Designing a minibinder for a CarD-like protein

A tyrosine sits at the end of a helix rich in isoleucines, offering a broad aromatic ring beside a strip of hydrophobic side chains. This is our site, and the target is a CarD-like/TRCF RNAP-interacting domain-containing protein from Bacteroidota.

Here is the target: MANNVGIGTRVKHPTYGEGVIFRQDLVYYHIMFPGKGAVEIAKNYDGLEVIEAVNQDESYITREYLENIIRQTIEEYTDIITPVPLGNKWMKGKLILQPSDEQLKPKEIPVEVFFHKIVMLRDRLRVLEQKINSHKGLSEEEKIDLQQYITRCYGSLTTFNVLFRDKKDWFVGEGDG

And here is our starting minibinder, 71 residues long: MSFLARFFEIREHMRRMEATSDPREARRLLERGRELADEPNPRDTPDMRAGLKIAFAILRGMYRKFVRRQQ

Structure prediction before any mutation:
């Protein structure tokens, strides 16, 4: 997408109605819809109608915005994983997989190792979501259908939110809004 | 070109570098990416210049990976 509109822009979504852009990053607008709440909409999504634009001047590019677009680029195109803090109480802890038969030996896995895999899964789901949202060959209904599966994946993973130090890093799934 | 136009164009070159199997295209993407990152613009802040250098470093790393696969 060649044109960026700024924070405060009023838009109309075919499903969610009218909303206002209150935040954005490289890939997404964050839009408040009165009846739906906060929704992330890909910038390359072509179903948004701009009702009243606020133009984005590059003189407003903040250090935080620059850091976000660089971080997103690193996550998408390199194997470097942005650190996500494990909750302090889990440090050096163990995940114990005990069979129901007490005669069988349990498997012990460091929580740090398990948590790393959960974070890797999250990062891969985010990339998949971006690729679906930017896909030129998918219809709007196909994008919504595929996005629902990703939302269900996030919903299934909310059980592991207890591992994260910060709520900003939690999974948010279907119906958890 | 504006900062965002240059940054997004380098990002597009990353996407094409990831998708291509043609050594000539990979080289052209790298060379054009360098030109975009090095383009002088008096409105660029030091942070913007650093961002463009980082973007090009990522593209260059992707090119090196492509070349290793070609032997």
């Amino acid at each position: 997408m060649a044109n960026n509109v700024g924070i405060g822009t009023r838009v109309k979504h075919p499903t969610y109605g009218e909303g206002v852009i209150f935040r954005q990053d490289l890939v997404y607008y964050h839009i408040m819809f009165p009846g739906k709440g906060a929704v992330e909409i890909a910038k390359n999504y072509d179903g948004l109608e701009v009702i009243e634009a606020v133009n984005q001047d590059e003189s407003y590019i903040t250090r935080e915005y620059l850091e976000n677009i660089i971080r997103q680029t690193i996550e998408e195109y390199t194997d470097i994983i942005t650190p996500v803090p494990l909750g302090n109480k889990w440090m050096k802890g163990k995940l114990i997989l005990q069979p129901s038969d007490e005669q069988l030996k349990p498997k012990e896995i460091p929580v740090e190792v398990f948590f790393h895999k959960i974070v890797m899964l999250r990062d891969r789901l985010r990339v998949l979501e971006q690729k679906i949202n930017s896909h030129k060959g998918l219809s709007e209904e196909e994008k919504i259908d595929l996005q629902q599966y990703i939302t269900r994946c996030y919903g299934s993973l909310t059980t592991f939110n207890v591992l994260f130090r910060d709520k900003k890093d939690w999974f948010v799934g279907e119906g958890d809004g | 070109m504006s900062f965002l136009a240059r940054f997004f164009e380098i990002r597009e070159h990353m996407r094409r570098m990831e998708a291509t199997s043609d050594p000539r295209e990979a080289r052209r993407l790298l060379e054009r990416g360098r030109e975009l990152a090095d383009e002088p613009n008096p409105r660029d802040t030091p942070d913007m210049r650093a961002g463009l250098k980082i973007a090009f470093a990522i593209l260059r790393g992707m090119y090196r990976k492509f070349v290793r696969r070609q032997q």

Every structure and outcome we will discuss is a model's prediction, untested in the laboratory.

That tyrosine is the target's Tyr77. The binder begins with its first and third helices against the target helix, while its Arg11 and Asp47 form salt bridges with target Glu76 and Arg63, respectively. Each variant is made from the best binder so far, the current lead.

1. We begin with Leu4 to Ala, Arg15 to Ile, Glu18 to Val and Met48 to Ile. Predicted binding is far weaker. In the starting design, Leu4 and Met48 both rest against target Ile61, while Arg15 and Glu18 only graze target Tyr77. The model cannot place this variant reliably. Poorer packing around Ile61 is a possible cause, but we cannot separate the changes, and we keep the starting design.

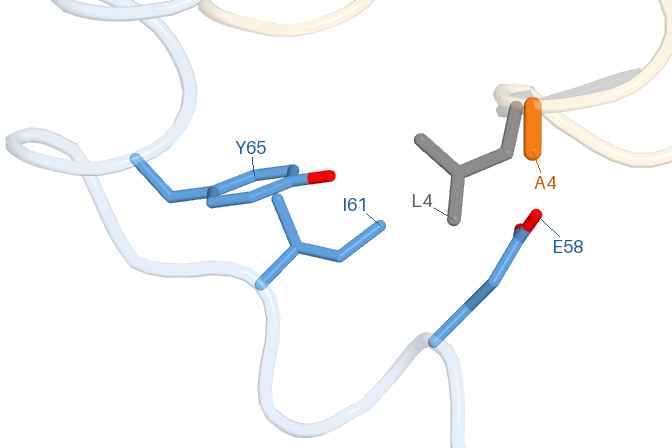
Leu4 to Ala is overlaid on the earlier pose, with the old side chain gray, the new one orange, and target Glu58, Ile61 and Tyr65 blue. Each close-up shows one of several predicted models, with close polar atoms joined by dashes; the text counts only contacts that most of the models share.

2. Now take Phe7 to Tyr, in the first helix. This scores above the current lead. Phenylalanine lies against target Ile69 and Ile70. Tyrosine keeps that packing and adds hydrogen bonds to target Thr73 and the backbone of Ile69, so the likely benefit is a hydroxyl that finds polar partners on a mostly greasy surface. Binder Met48 also picks up target Leu66. We carry Tyr7 forward.

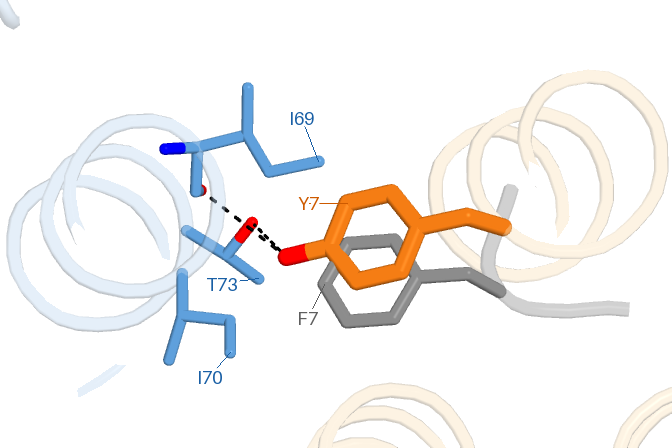
Phe7 to Tyr is shown with target Ile69, Ile70 and Thr73.

3. At the same position comes Tyr7 to Arg. By the model, this is much less likely to bind, and no dependable pose emerges. Arginine can donate hydrogen bonds, but it would replace the ring beside target Ile69 and Ile70 with a flexible, charged chain, probably a poor match for them. Tyr7 stays.

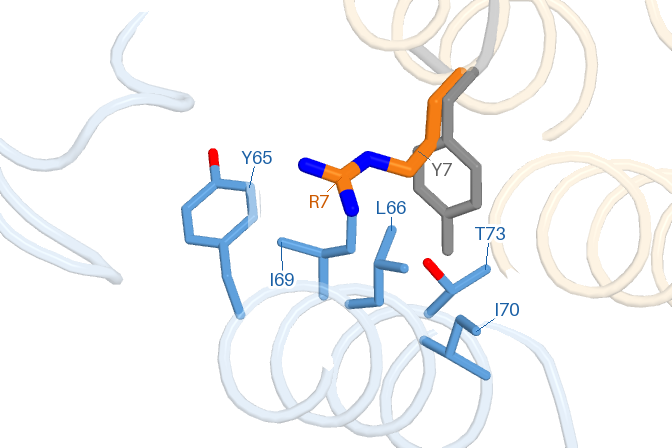
Tyr7 to Arg is overlaid on the earlier pose near target Leu66, Ile69, Ile70 and Thr73.

4. Next we pair Tyr7 to Phe with Glu18 to Ala, and predicted binding is weaker. The ring still packs, but the hydrogen bonds to target Ile69 and Thr73 disappear, and binder Met48 loses target Leu66. Position 18 gives up only faint contacts. Since this reverses the change in variant 2, the missing hydroxyl is the likelier cause. We keep neither change.

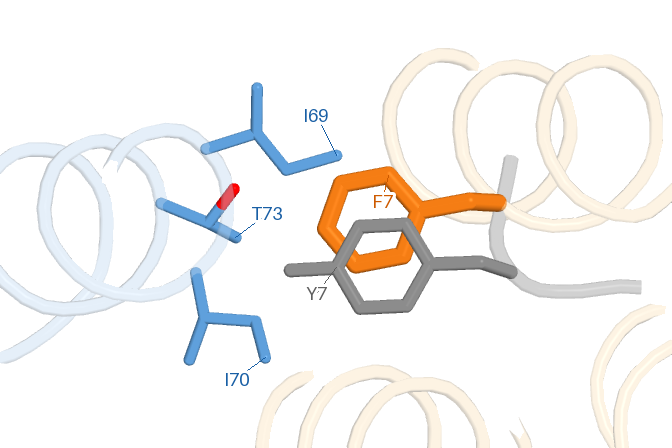
Tyr7 to Phe appears beside target Ile69, Ile70 and Thr73.

5. Consider Ser2 to Val, Ala5 to His, Arg11 to Glu and Arg15 to Phe. Together they score far below the current lead. There, binder Ser2 hydrogen-bonds to target Glu58, and Arg11 engages target Thr73 and Glu76. Valine has no hydroxyl, and glutamate would face a like charge. Either could hurt, but with the variant's placement uncertain, that is inference. We set it aside.

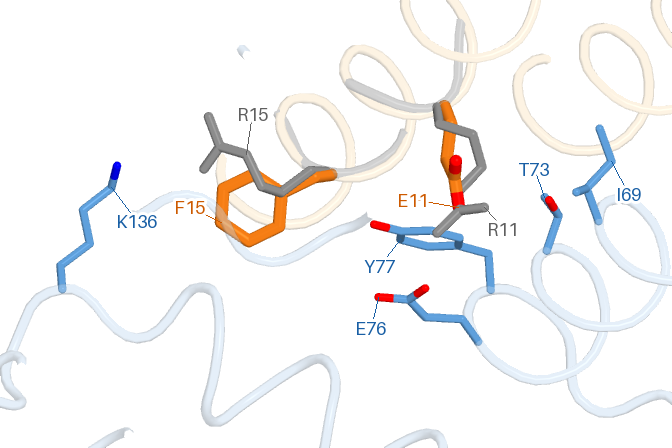
Arg11 to Glu and Arg15 to Phe are overlaid on the earlier pose near target Thr73, Glu76 and Tyr77.

6. This variant combines Ser2 to Thr, Tyr7 to Leu, Met17 to Leu and Glu18 to Ala. Its predicted binding is much weaker, with no trustworthy arrangement of the complex. Binder positions 17 and 18 have little or no contact to lose. Suspicion falls on Leu7, which cannot reproduce tyrosine's hydrogen bonds to target Ile69 and Thr73, though the other changes may contribute. The current lead stands.

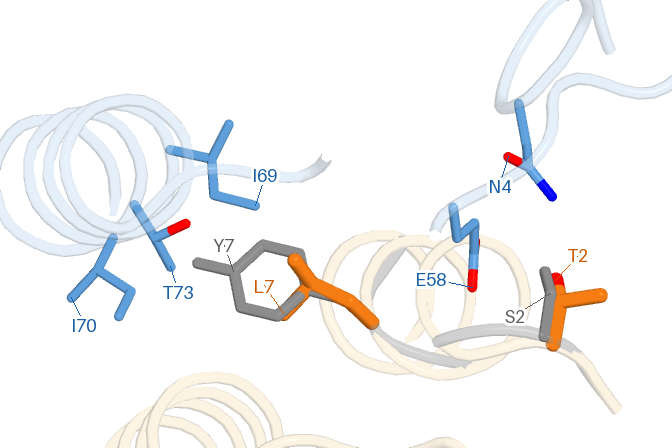
Tyr7 to Leu and Ser2 to Thr are overlaid on the earlier pose near target Glu58, Ile69, Ile70 and Thr73.

7. With Arg15 to Lys and Asp47 to Ser, the design is less likely to bind, by the model. Lys15 brushes target Tyr77 much as arginine does. In the third helix, however, Ser47 only skims target Arg63 and Leu66, and the salt bridge to Arg63 is gone. That lost charge pair plausibly explains the drop, and neither change is kept.

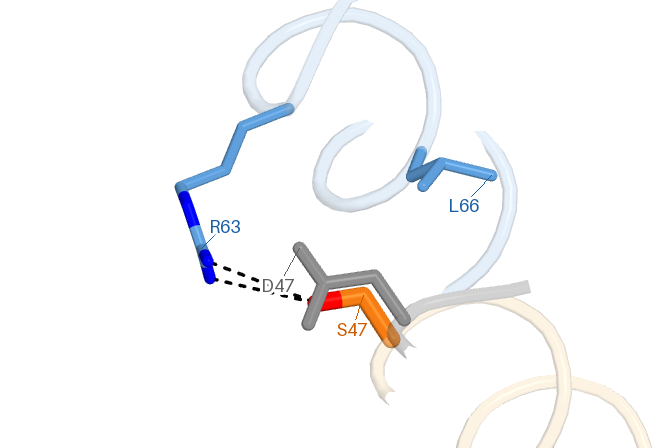
Asp47 to Ser is shown with target Arg63 and Leu66.

8. Now we have Ala5 to Tyr, Met14 to Leu, Met48 to Asn and Ile58 to Leu. The variant scores below the current lead, and its pose is unresolved. Asn48 would put a polar amide where methionine meets target Ile61 and Leu66. The leucines would reshape the surface facing target Thr73, Ile74, Tyr77 and Thr78. We cannot assign the loss to one change, and we leave them all behind.

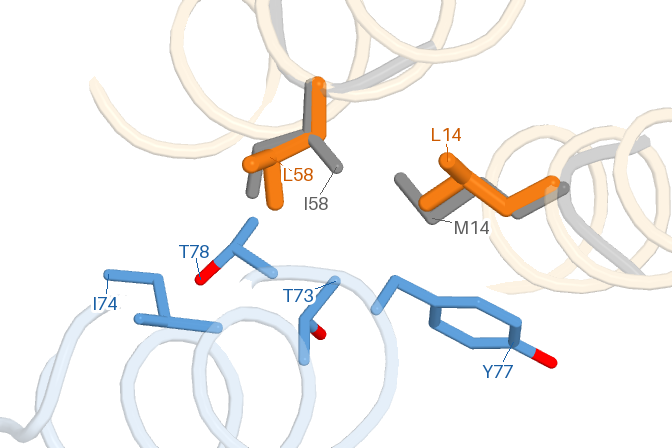
Ile58 to Leu and Met14 to Leu are overlaid on the earlier pose near target Thr73, Ile74, Tyr77 and Thr78.

9. Near the binder's amino terminus come Ser2 to Ala and Phe3 to Tyr. Predicted binding is far weaker, and the model settles on no clear pose. Alanine cannot make serine's side-chain hydrogen bond to target Glu58. Tyr3 would bring a hydroxyl toward target Leu66 and Ile69, perhaps without a polar partner. The current lead is unchanged.

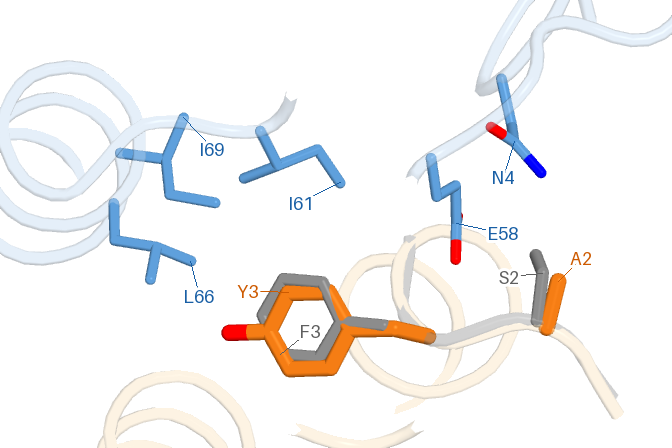
Phe3 to Tyr and Ser2 to Ala are overlaid on the earlier pose near target Glu58, Ile61, Leu66 and Ile69.

10. Phe8 to Met, on its own, scores about level with the current lead. The ring makes only glancing contact with target Ile69, and methionine finds no lasting partner. Nearby, target Ile61 trades binder Leu4 for Phe3, and binder Met48 loses target Leu66. Position 8 seems to matter little in this pose, and Phe8 stays.

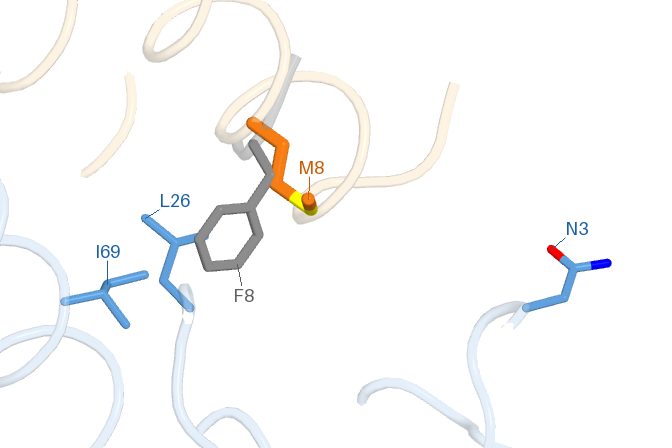
Phe8 to Met appears with target Asn3, Leu26 and Ile69.

11. Take Arg11 to Ser, Ile54 to Trp, Ile58 to Thr and Met62 to Trp. The model finds this far less likely to bind and cannot position it with confidence. Ser11 would forfeit the salt bridge to target Glu76. The tryptophans may crowd target Ile70 and Tyr77, while Thr58 would offer target Ile74 a more polar neighbor. Any of these could matter, and none goes forward.

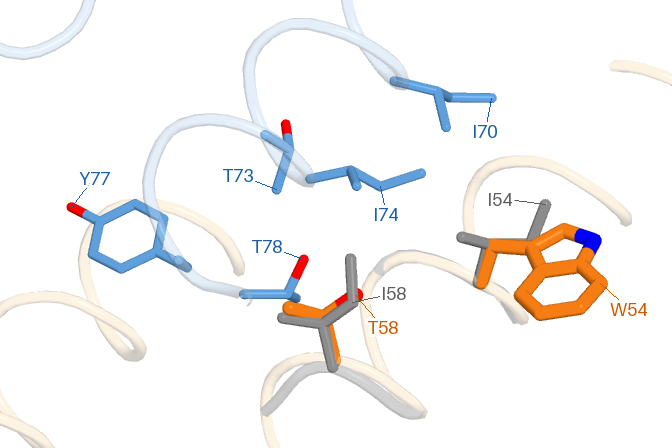
Ile54 to Trp and Ile58 to Thr are overlaid on the earlier pose near target Ile70, Ile74 and Thr78.

12. Leu4 to Ala and Asp47 to Glu leave predicted binding essentially unchanged. Ala4 loses leucine's packing but keeps the backbone hydrogen bond to target Glu58. Glu47 preserves the salt bridge to target Arg63 and also lies along it, consistent with charge mattering more than length here. Packing elsewhere is both gained and lost, so the effects may cancel. We stay with the current lead.

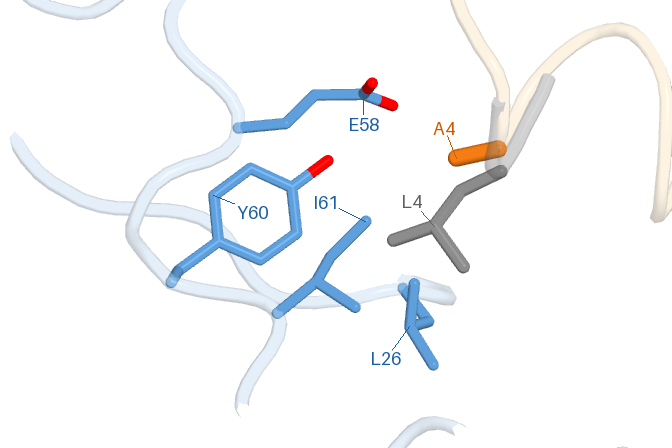
Leu4 to Ala is shown near target Leu26, Glu58, Tyr60 and Ile61, with the old binder overlaid on the new pose.

13. Next come Glu9 to Ile, Glu12 to Asp, Arg15 to Tyr and Ile58 to Val. Predicted binding is far stronger, and the pose shifts. Binder positions 9 and 12, previously without stable partners, now reach the target's strands. Ile9 covers target Val20 and Met32, while Asp12 meets target Arg10 and Val20, despite the like charge of target Glu18 nearby. Tyr15 also leans on target Arg10, and Val58 keeps target Thr78 while exchanging Ile74 for Thr73. Binder Met1 gains target Phe22, and Leu4 gains target Ile7 and Gln56. Lost are the backbone hydrogen bonds to target Glu58 and Tyr7's packing against target Ile70. Covering the hydrophobic strand surface plausibly outweighs those losses, but the credit belongs to the whole set, which we carry forward.

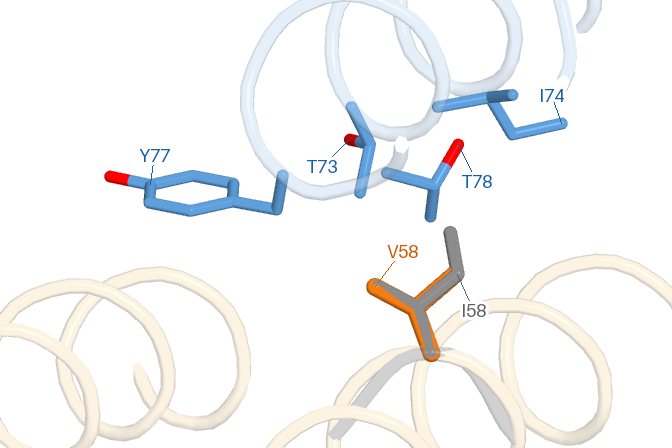
Ile58 to Val is shown near target Thr73, Ile74, Tyr77 and Thr78, with the old binder overlaid on the new pose.

14. Now we pair Glu18 to Ala with Lys65 to Arg, and the variant scores above the current lead. In the shifted pose, binder Glu18 touches target Tyr77 and Val113 and forms a salt bridge with Lys117; alanine gives all that up. Lys65 scarcely reaches target Asp79, whereas the longer arginine hydrogen-bonds to the backbone of target Tyr77. That bond may help, though the contacts alone do not explain the net gain. We keep both changes.

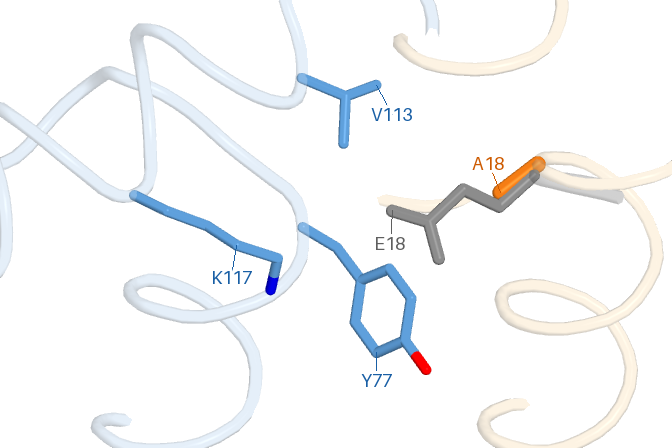
Glu18 to Ala appears with target Tyr77, Val113 and Lys117.

15. With Ser2 to His and Tyr15 to Ile, the design is more likely to bind, by the model. Where serine offers a hydrogen bond to target Glu58, histidine bonds to that residue's backbone and nestles against both it and target Ile7. Ile15 retains target Arg10 and adds Tyr77. Fuller packing at either position could be responsible, and both changes join the current lead.

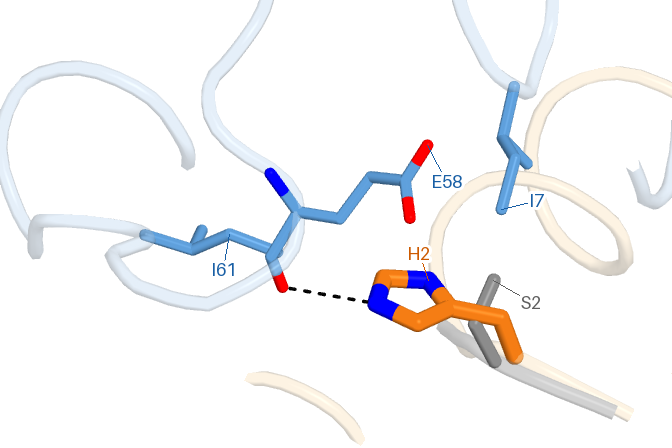
Ser2 to His is shown with target Ile7, Glu58 and Ile61.

16. Ile9 to Arg, in the first helix, makes predicted binding much weaker, and no reliable pose remains. Isoleucine sits on target Val20 and Met32, where a charge would probably be costly to bury. Earlier designs tolerate glutamate here, but in a pose where it does not engage this patch. We keep Ile9.

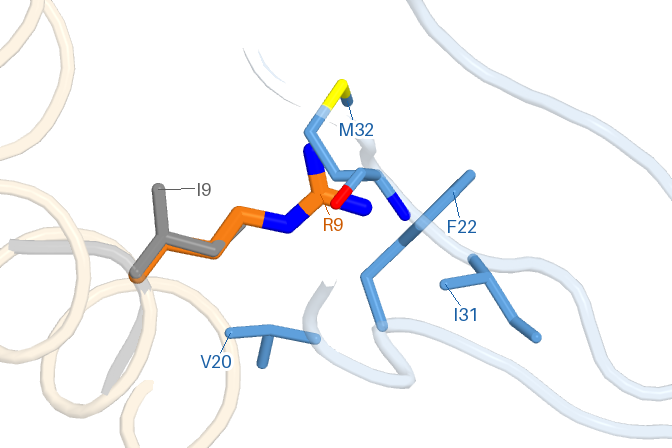
Ile9 to Arg is overlaid on the earlier pose near target Val20, Phe22, Ile31 and Met32.

17. In the third helix, take Val58 to Ser. This scores far below the current lead, and the model is unsure where the binder sits. Valine fits among target Thr73, Tyr77 and Thr78. The smaller, polar serine presumably leaves that space poorly filled, so Val58 stays.

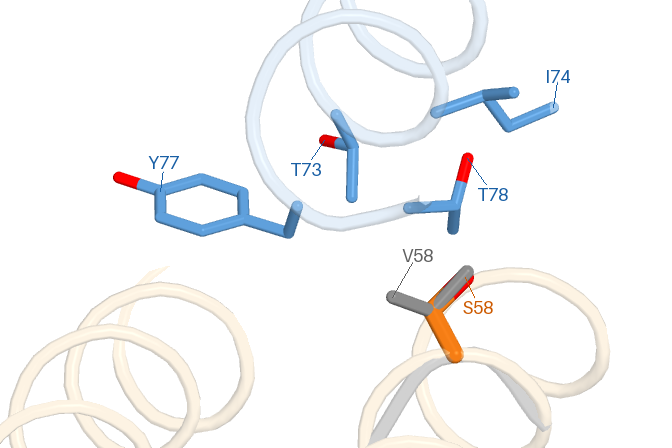
Val58 to Ser is overlaid on the earlier pose near target Thr73, Ile74, Tyr77 and Thr78.

Our best design is therefore variant 15, with a confidently modelled interface and far stronger predicted binding than the start. It carries His2, Tyr7, Ile9, Asp12, Ile15, Ala18, Val58 and Arg65.

Here is its sequence: MHFLARYFIIRDHMIRMAATSDPREARRLLERGRELADEPNPRDTPDMRAGLKIAFAVLRGMYRRFVRRQQ

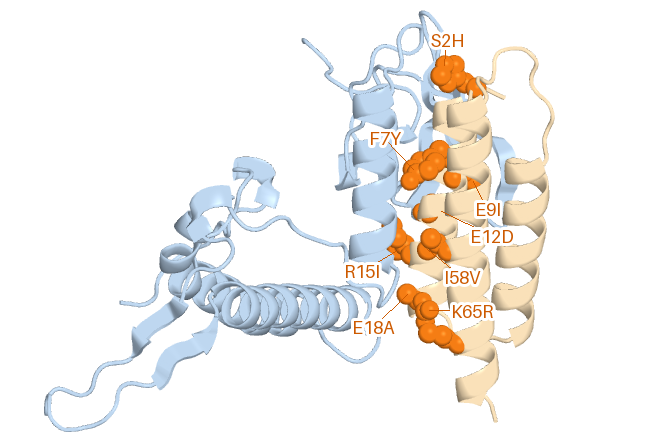
The final complex shows the target in pale blue and the binder in pale orange, with side chains that differ from the start as orange spheres.

So what does this target want? Along its helix, the predictions favor tyrosine at binder position 7, with a ring for target Ile69 and a hydroxyl for that residue's backbone and for Thr73. They favor hydrophobic side chains around target Tyr77, supplied by binder Met14, Ile15, Val58 and Met62. Binder Phe3, Leu4, Met48 and Ile54 continue that surface over target Ile61, Leu66, Ile70 and Ile74.

On the strands, the predictions favor a hydrophobic residue at binder position 9, against target Val20 and Met32. Around the rim, where our evidence comes from combined changes, they favor an acid at position 47 for target Arg63, arginine at 11 for target Glu52 and Glu76, and side chains at 2 and 65 that can hydrogen-bond to the target's backbone.

The clearest things to avoid, by the model, are arginine at binder positions 7 and 9 and serine at 58. Less certainly, the predictions also argue against breaking the salt bridges at 11 and 47, or loading the third helix's contact face with tryptophans.